Scientist: The target is a CHRD domain-containing protein from Bacillales, possibly just one domain of it: MEQFFIADLKGQNEVPPVDSDAFGVAKFVANKSCTKIKFVLKVNNIDNFVQAHIHKGDRDENGPVLVFLFGADLATLSEQNGITTRKGVVTGVITDDDIVKNDVGVKCVSDLLELMREERTYVNVHTEQNLAGEIRGQIVSTKRRRPHR

The starting nanobody is: QVQLVESGGGLVQAGGSLRLACIASGRTFSIYEMAWFRQAPGKEREFVAAIDWDGDFTYYGESVKGRFTISRDNAKNTVYLQMNRLKPEDTAVYFCAASTSKHGFVQLLSGYAFWGQGTQVTVSS

In silico complex, binder last:
């Protein structure tokens, strides 16, 4: 049975809060076998966008990166110009190979989904001016079957 | 290497319709993301539409949303662009593009590694 998730990204959700005009939404759909998660990340009014991640963490804490949704590691971040756009759409598919090595026990997509169902993960977008994060949203389960266009 | 070949372009009157096709050839190109871009004379290449490898996610440029539909037939390694209610502003060379990147911006040229030669669409008033 497919599972659906959403995150509403705002600067006020960062820890500590960030004053930003940017906002976004991320939608996720996991396949029945829990081996893939398709995602769409829509961002608005973003300046100097360099990376987006799924992190482990509750709403009031910062935690380790589990997945890169977009961007390169920190070395590439220091060598690239961020993307500025009024509207941007990032898509992809998360598989086991996308799971960043971590100390919190997430080895595969199934482990990640367990945390997502428990609302213990968040999405954020990192910018050149806010390297720790510009906009953020907790990932929560939803009843929608698939992300809409 | 994968080769992309567009077809279906031509001359059409404003308000008319055209259907473009793009056929991928070569070894199985794992189709993560396919897109259409267009370039009018004297302008930069602009994003038109994109579709992920199994068709679950589709995305459109604002100027074509509601008029154009992207679709794909993976059995034929083909992506289509159905263009309805065409306007003179839609006149351009239309390019098919394919991404090898797993995660990327659908709107950016840099997200696509393979490109067709293009097909001309001309919309007369």
């Amino acid at each position: 049975m497919e599972q659906f998730f959403i995150a509403d990204l705002k600067g006020q959700n960062e820890v500590p809060p960030v004053d930003s005009d940017a906002f976004g939404v991320a939608k996720f759909v996991a396949n029945k076998s829990c081996t893939k998660i398709k995602f769409v990340l829509k961002v608005n009014n973003i300046d100097n966008f360099v990376q987006a991640h799924i992190h482990k963490g509750d709403r009031d804490e910062n935690g380790p990166v589990l997945v890169f949704l977009f961007g390169a590691d920190l070395a590439t971040l220091s060598e690239q110009n961020g993307i500025t756009t009024r509207k941007g759409v990032v898509t992809g598919v998360i598989t086991d190979d996308d799971i960043v090595k971590n100390d919190v026990g997430v080895k595969c997509v199934s482990d990640l989904l367990e945390l997502m169902r428990e609302e213990r993960t968040y999405v954020n977008v990192h910018t050149e001016q806010n390297l720790a994060g510009e906009i953020r949203g907790q990932i929560v389960s939803t009843k929608r079957r698939r992300p809409h266009r | 290497q994968v080769q992309l070949v567009e077809s279906g372009g031509g001359l059409v009157q404003a308000g008319g319709s055209l259907r473009l096709a793009c056929i991928a050839s070569g070894r199985t190109f794992s189709i993560y993301e396919m897109a259409w871009f267009r370039q009018a004379p004297g302008k930069e290449r602009e994003f038109v539409a994109a579709i992920d490898w199994d068709g679950d996610f589709t995305y459109y440029g604002e100027s074509v949303k509601g008029r154009f539909t992207i679709s794909r037939d993976n059995a034929k390694n083909t992506v289509y662009l159905q263009m309805n209610r065409l306007k003179p502003e839609d006149t351009a060379v239309y390019f098919c593009a394919a991404s090898t990147s797993k995660h990327g911006f659908v709107q950016l040229l840099s997200g696509y590694a393979f490109w067709g030669q293009g097909t001309q669409v001309t919309v007369s008033s």

Colleague: The structures and the effect of every substitution come from computational predictions, not measurements.

Scientist: Numbering sequentially along each chain, what does D56→W in the binder's CDR2 do?

Colleague: It ranks better and becomes the incumbent. The aspartate forms salt bridges with the target's K38 and R146. Tryptophan trades these for packing against the same residues, plus V29, F39, V40 and P147. Lysine and arginine have long hydrocarbon stems, so a broad ring may suit this patch despite its charge.

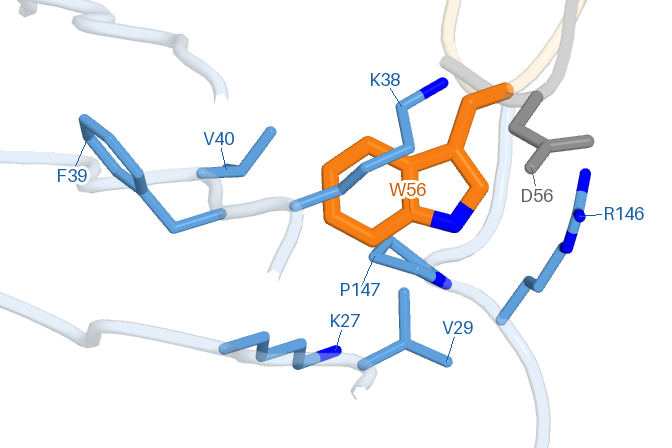
D56→W is shown near target V29, K38, V40, R146 and P147, with the old side chain gray, the new one orange and target residues blue. Each close-up shows one of several predicted models, with close polar atoms joined by dashes; the text counts only contacts that most of the models share.

Scientist: What about D54→Y in the same loop?

Colleague: The calculation strongly disfavors it. D54 pairs with the target's K38, and tyrosine removes that charge while adding bulk. The variant has no reliably predicted pose, so the cause is uncertain. D54 stays.

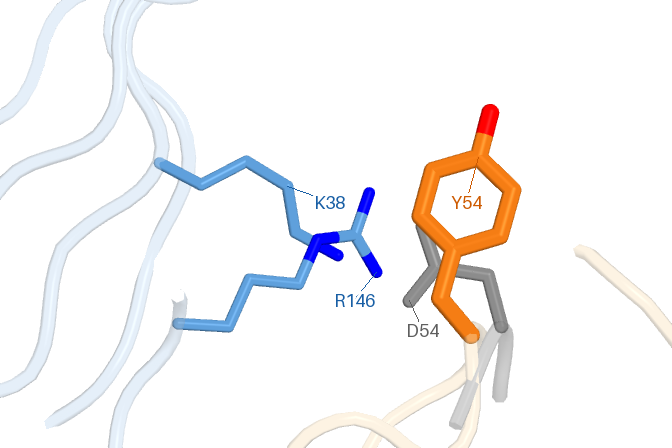
D54→Y is shown beside target K38 and R146, with the variant overlaid on the earlier design's pose.

Scientist: And G55→W, next door?

Colleague: It comes out ahead in the prediction and is carried forward. Glycine makes no lasting contact, whereas tryptophan lies against target V29, K38 and V93, probably covering nonpolar surface that was unused. The binder's Y59 also gains a hydrogen bond to target T91, though D54 and W56 lose their contacts with K38.

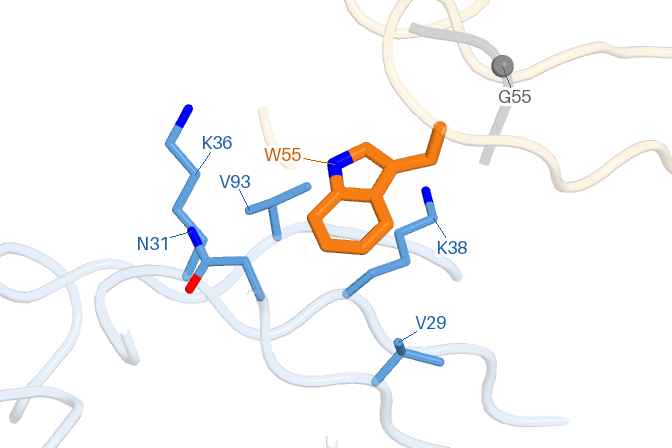
G55→W is shown near target V29, K38 and V93, with the old binder overlaid on the new pose.

Scientist: How does W55→R compare with that incumbent?

Colleague: It ranks worse, so W55 remains. Arginine finds no stable contact to replace the ring's packing, and its positive charge may be unwelcome near target K38. The binder's D54 recovers its salt bridge, but F57 and Y59 lose contacts. Length alone seems insufficient here.

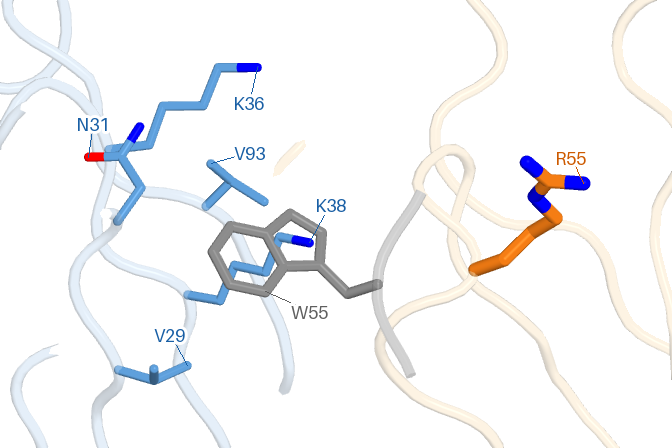
W55→R is shown with target V29, N31, K36, K38 and V93.

Scientist: Turning to CDR3, what happens with L108→T?

Colleague: The modelled interaction gets much weaker. Leucine rests against the target's I83, and the shorter, more polar threonine does not maintain that contact. Binder Y59 also loses its hydrogen bond. The small hydrophobic contact may matter more than its size suggests.

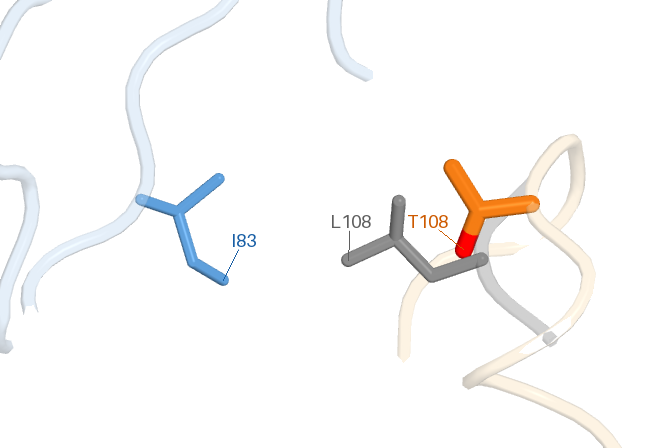
L108→T is shown beside target I83.

Scientist: And L108→D?

Colleague: That also falls far behind in the prediction. Aspartate makes no persistent contact, and the binder's Q107 stops packing against target G88. Both replacements are shorter and more polar than leucine, which suggests that I83 needs a nonpolar partner with enough reach. The incumbent keeps L108.

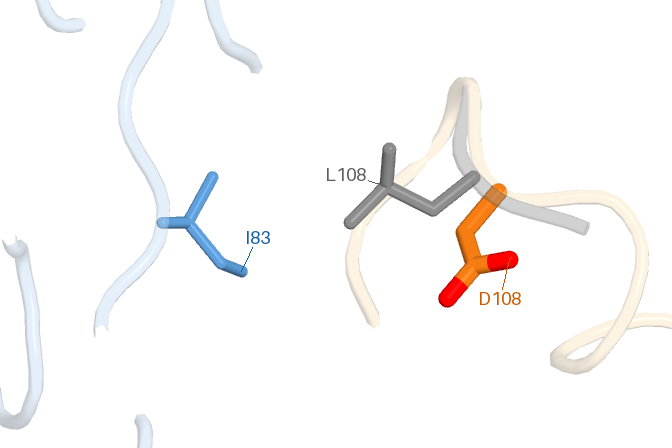
L108→D is shown beside target I83.

Scientist: What does Q107→V do, one position earlier?

Colleague: It ranks far worse, and Q107 is retained. Glutamine hydrogen-bonds to the backbone of target K87 and V89 and lies against G88. Valine only packs against V89. Its short hydrocarbon side chain cannot form hydrogen bonds, so the likely cost is the lost grip on the target's backbone.

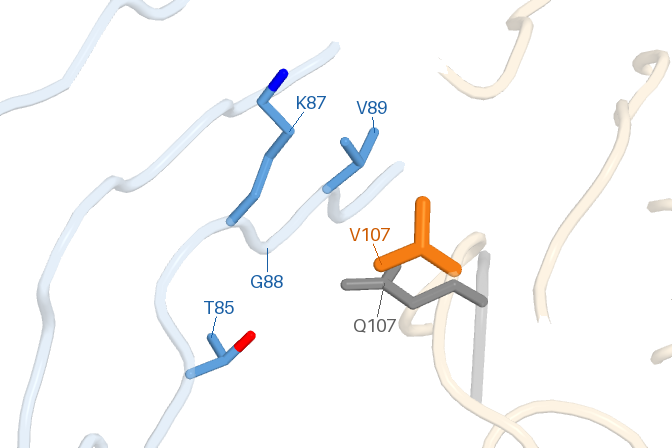
Q107→V is shown with target T85, K87, G88 and V89.

Scientist: How does G104→I fare, also in CDR3?

Colleague: The calculation strongly favors it, making it the new incumbent. Both residues form the same backbone-to-backbone hydrogen bond with target T91. The gains appear elsewhere, with binder W56 settling against target R146 and P147, and Q107 against V89.

Scientist: Why would that follow?

Colleague: The contacts at 104 don't explain it. One possibility is that isoleucine, being branched near the backbone, favors an extended shape that pairs with the target's strand, whereas glycine leaves the loop flexible.

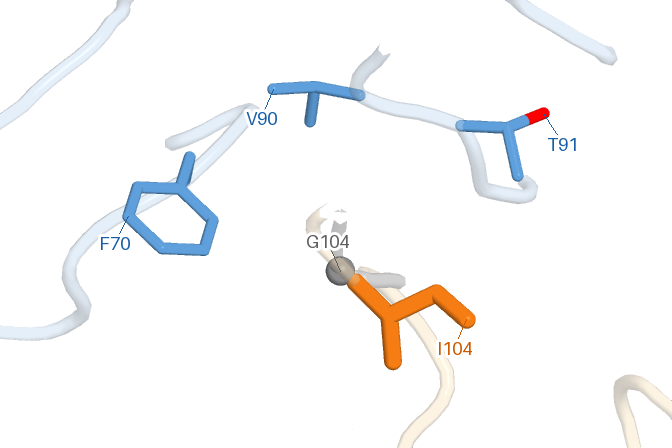
G104→I is shown near target F70, V90 and T91.

Scientist: What about its neighbor, with F105→W?

Colleague: The ranking is essentially unchanged, so F105 stays. Phenylalanine sits among target F49, F70, I83, G88 and V90, a largely hydrophobic cluster. Tryptophan keeps those contacts and also reaches V43 and T85. The site seems to accept a larger ring without rewarding it.

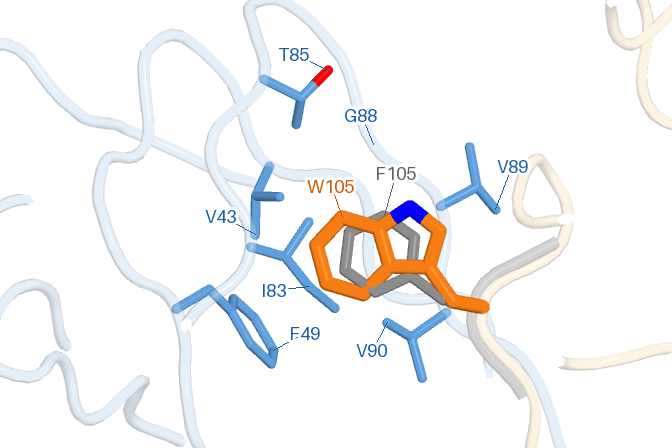
F105→W is shown among target V43, F49, I83, T85, G88 and V90.

Scientist: Back in CDR2, what does F57→T do?

Colleague: The prediction puts it behind the incumbent. Phenylalanine spreads across target V29, K38, V40 and P147, while threonine only grazes K38. The binder's W56 also loses its packing against V29, R146 and P147. F57 stays, and its ring probably both covers the target and supports its neighbor.

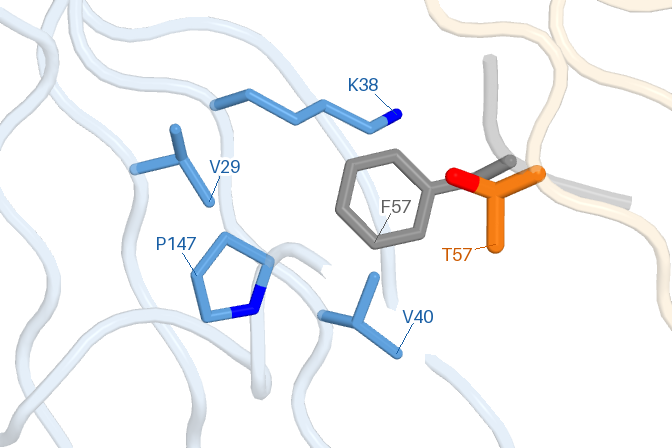
F57→T is shown with target V29, K38, V40 and P147.

Scientist: And V106→Y in CDR3?

Colleague: It is heavily disfavored by the calculation, so valine remains. Tyrosine preserves the backbone hydrogen bond to target V89 and the packing against V89 and T91. However, binder Y59 loses its packing on V40 and V89, and W56 leaves P147, despite new CDR2 contacts with K36 and K38. The large ring may be crowding the adjacent loop.

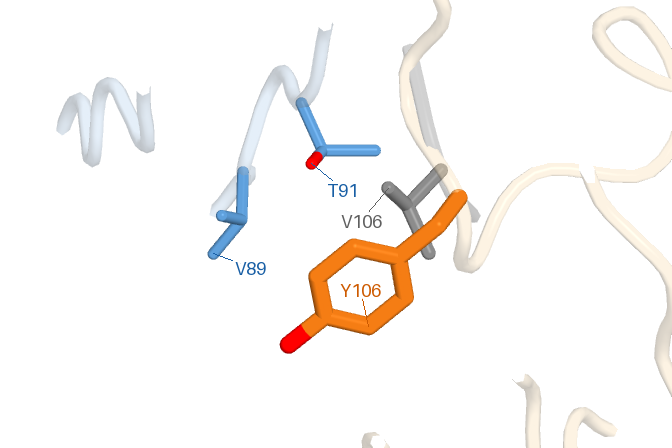
V106→Y is shown beside target V89 and T91.

Scientist: What happens with W56→D, restoring the original residue?

Colleague: It comes out about level, and the incumbent keeps W56. Tryptophan touches target V29, R146 and P147, while the restored aspartate holds no lasting contact, not even its original salt bridges. Binder W55 also loses contact with V29. The earlier advantage of W56 seems to depend on context, perhaps fading once W55 and I104 are present.

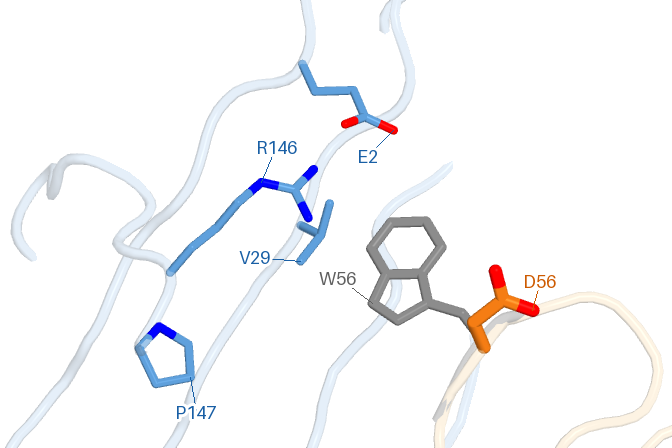
W56→D is shown with target E2, V29, R146 and P147.

Scientist: Further along CDR2, how does Y59→F do?

Colleague: The modelled interaction hardly changes, and Y59 is kept. Phenylalanine preserves the packing against target V40, V89 and T91 but lacks the hydroxyl for the hydrogen bond to T91. That bond therefore looks dispensable, and losing it probably doesn't account for the earlier setbacks.

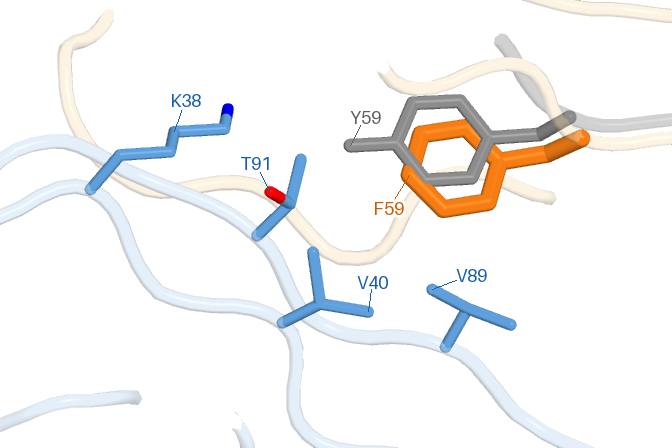
Y59→F is shown with target K38, V40, V89 and T91.

Scientist: And Y59→R?

Colleague: That ranks much worse, leaving Y59 in place. Arginine still touches target V89 and T91, but loses V40 and the hydrogen bond. Packing by binder W56 and Q107 also thins. Since phenylalanine is tolerated, the likely problem is replacing a flat ring with a flexible, positive side chain near target K38.

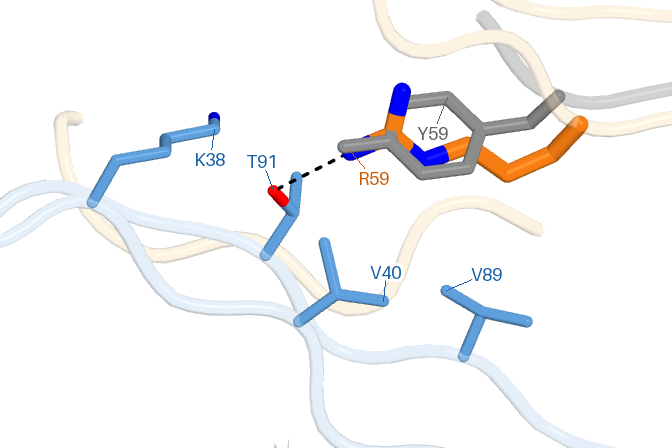
Y59→R is shown with target K38, V40, V89 and T91.

Scientist: What about V106→I in CDR3?

Colleague: The calculation has no clear preference, so V106 stays. Isoleucine retains the backbone hydrogen bond and packing with target V89, though it no longer packs against T91. Taken with the tyrosine result, this suggests room for a slightly larger branched residue but not a bulky ring.

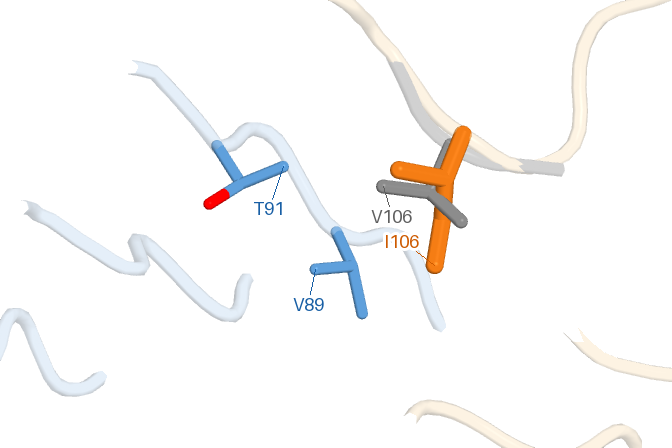
V106→I is shown beside target V89 and T91.

Scientist: Which design is best overall?

Colleague: The one carrying G55→W, D56→W and G104→I. It ranks far better than the starting nanobody, and its interface is predicted with confidence.

Its sequence is: QVQLVESGGGLVQAGGSLRLACIASGRTFSIYEMAWFRQAPGKEREFVAAIDWDWWFTYYGESVKGRFTISRDNAKNTVYLQMNRLKPEDTAVYFCAASTSKHIFVQLLSGYAFWGQGTQVTVSS

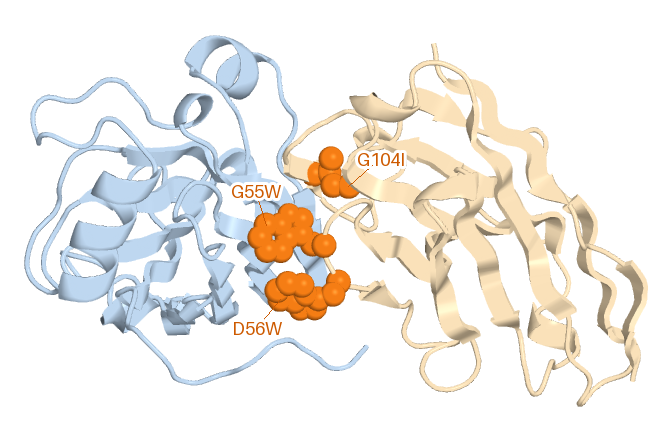
The final complex is shown with the target pale blue, the binder pale orange and the side chains that differ from the start as orange spheres.

Scientist: So what does this target want from a binder?

Colleague: The predictions favor a CDR3 that runs along the target strand from K87 to V93, pairing backbones through binder positions 104 and 106. They prefer isoleucine to glycine at 104, with an aromatic at 105 for the hydrophobic cluster and valine or isoleucine at 106. Glutamine at 107 hydrogen-bonds to the target's backbone, and leucine at 108 reaches I83. Binder K102 pairs with target D98, and H103 bonds to the target's backbone, though neither is varied here.

In CDR2, the calculation favors aromatic rings at 55, 57 and 59, covering the surface around target V29, K38, V40 and V89. Tryptophan at 56 helps early but looks optional later. The changes it disfavors are tyrosine at 54 or 106, arginine at 55 or 59, valine at 107, and short polar residues at 57 or 108.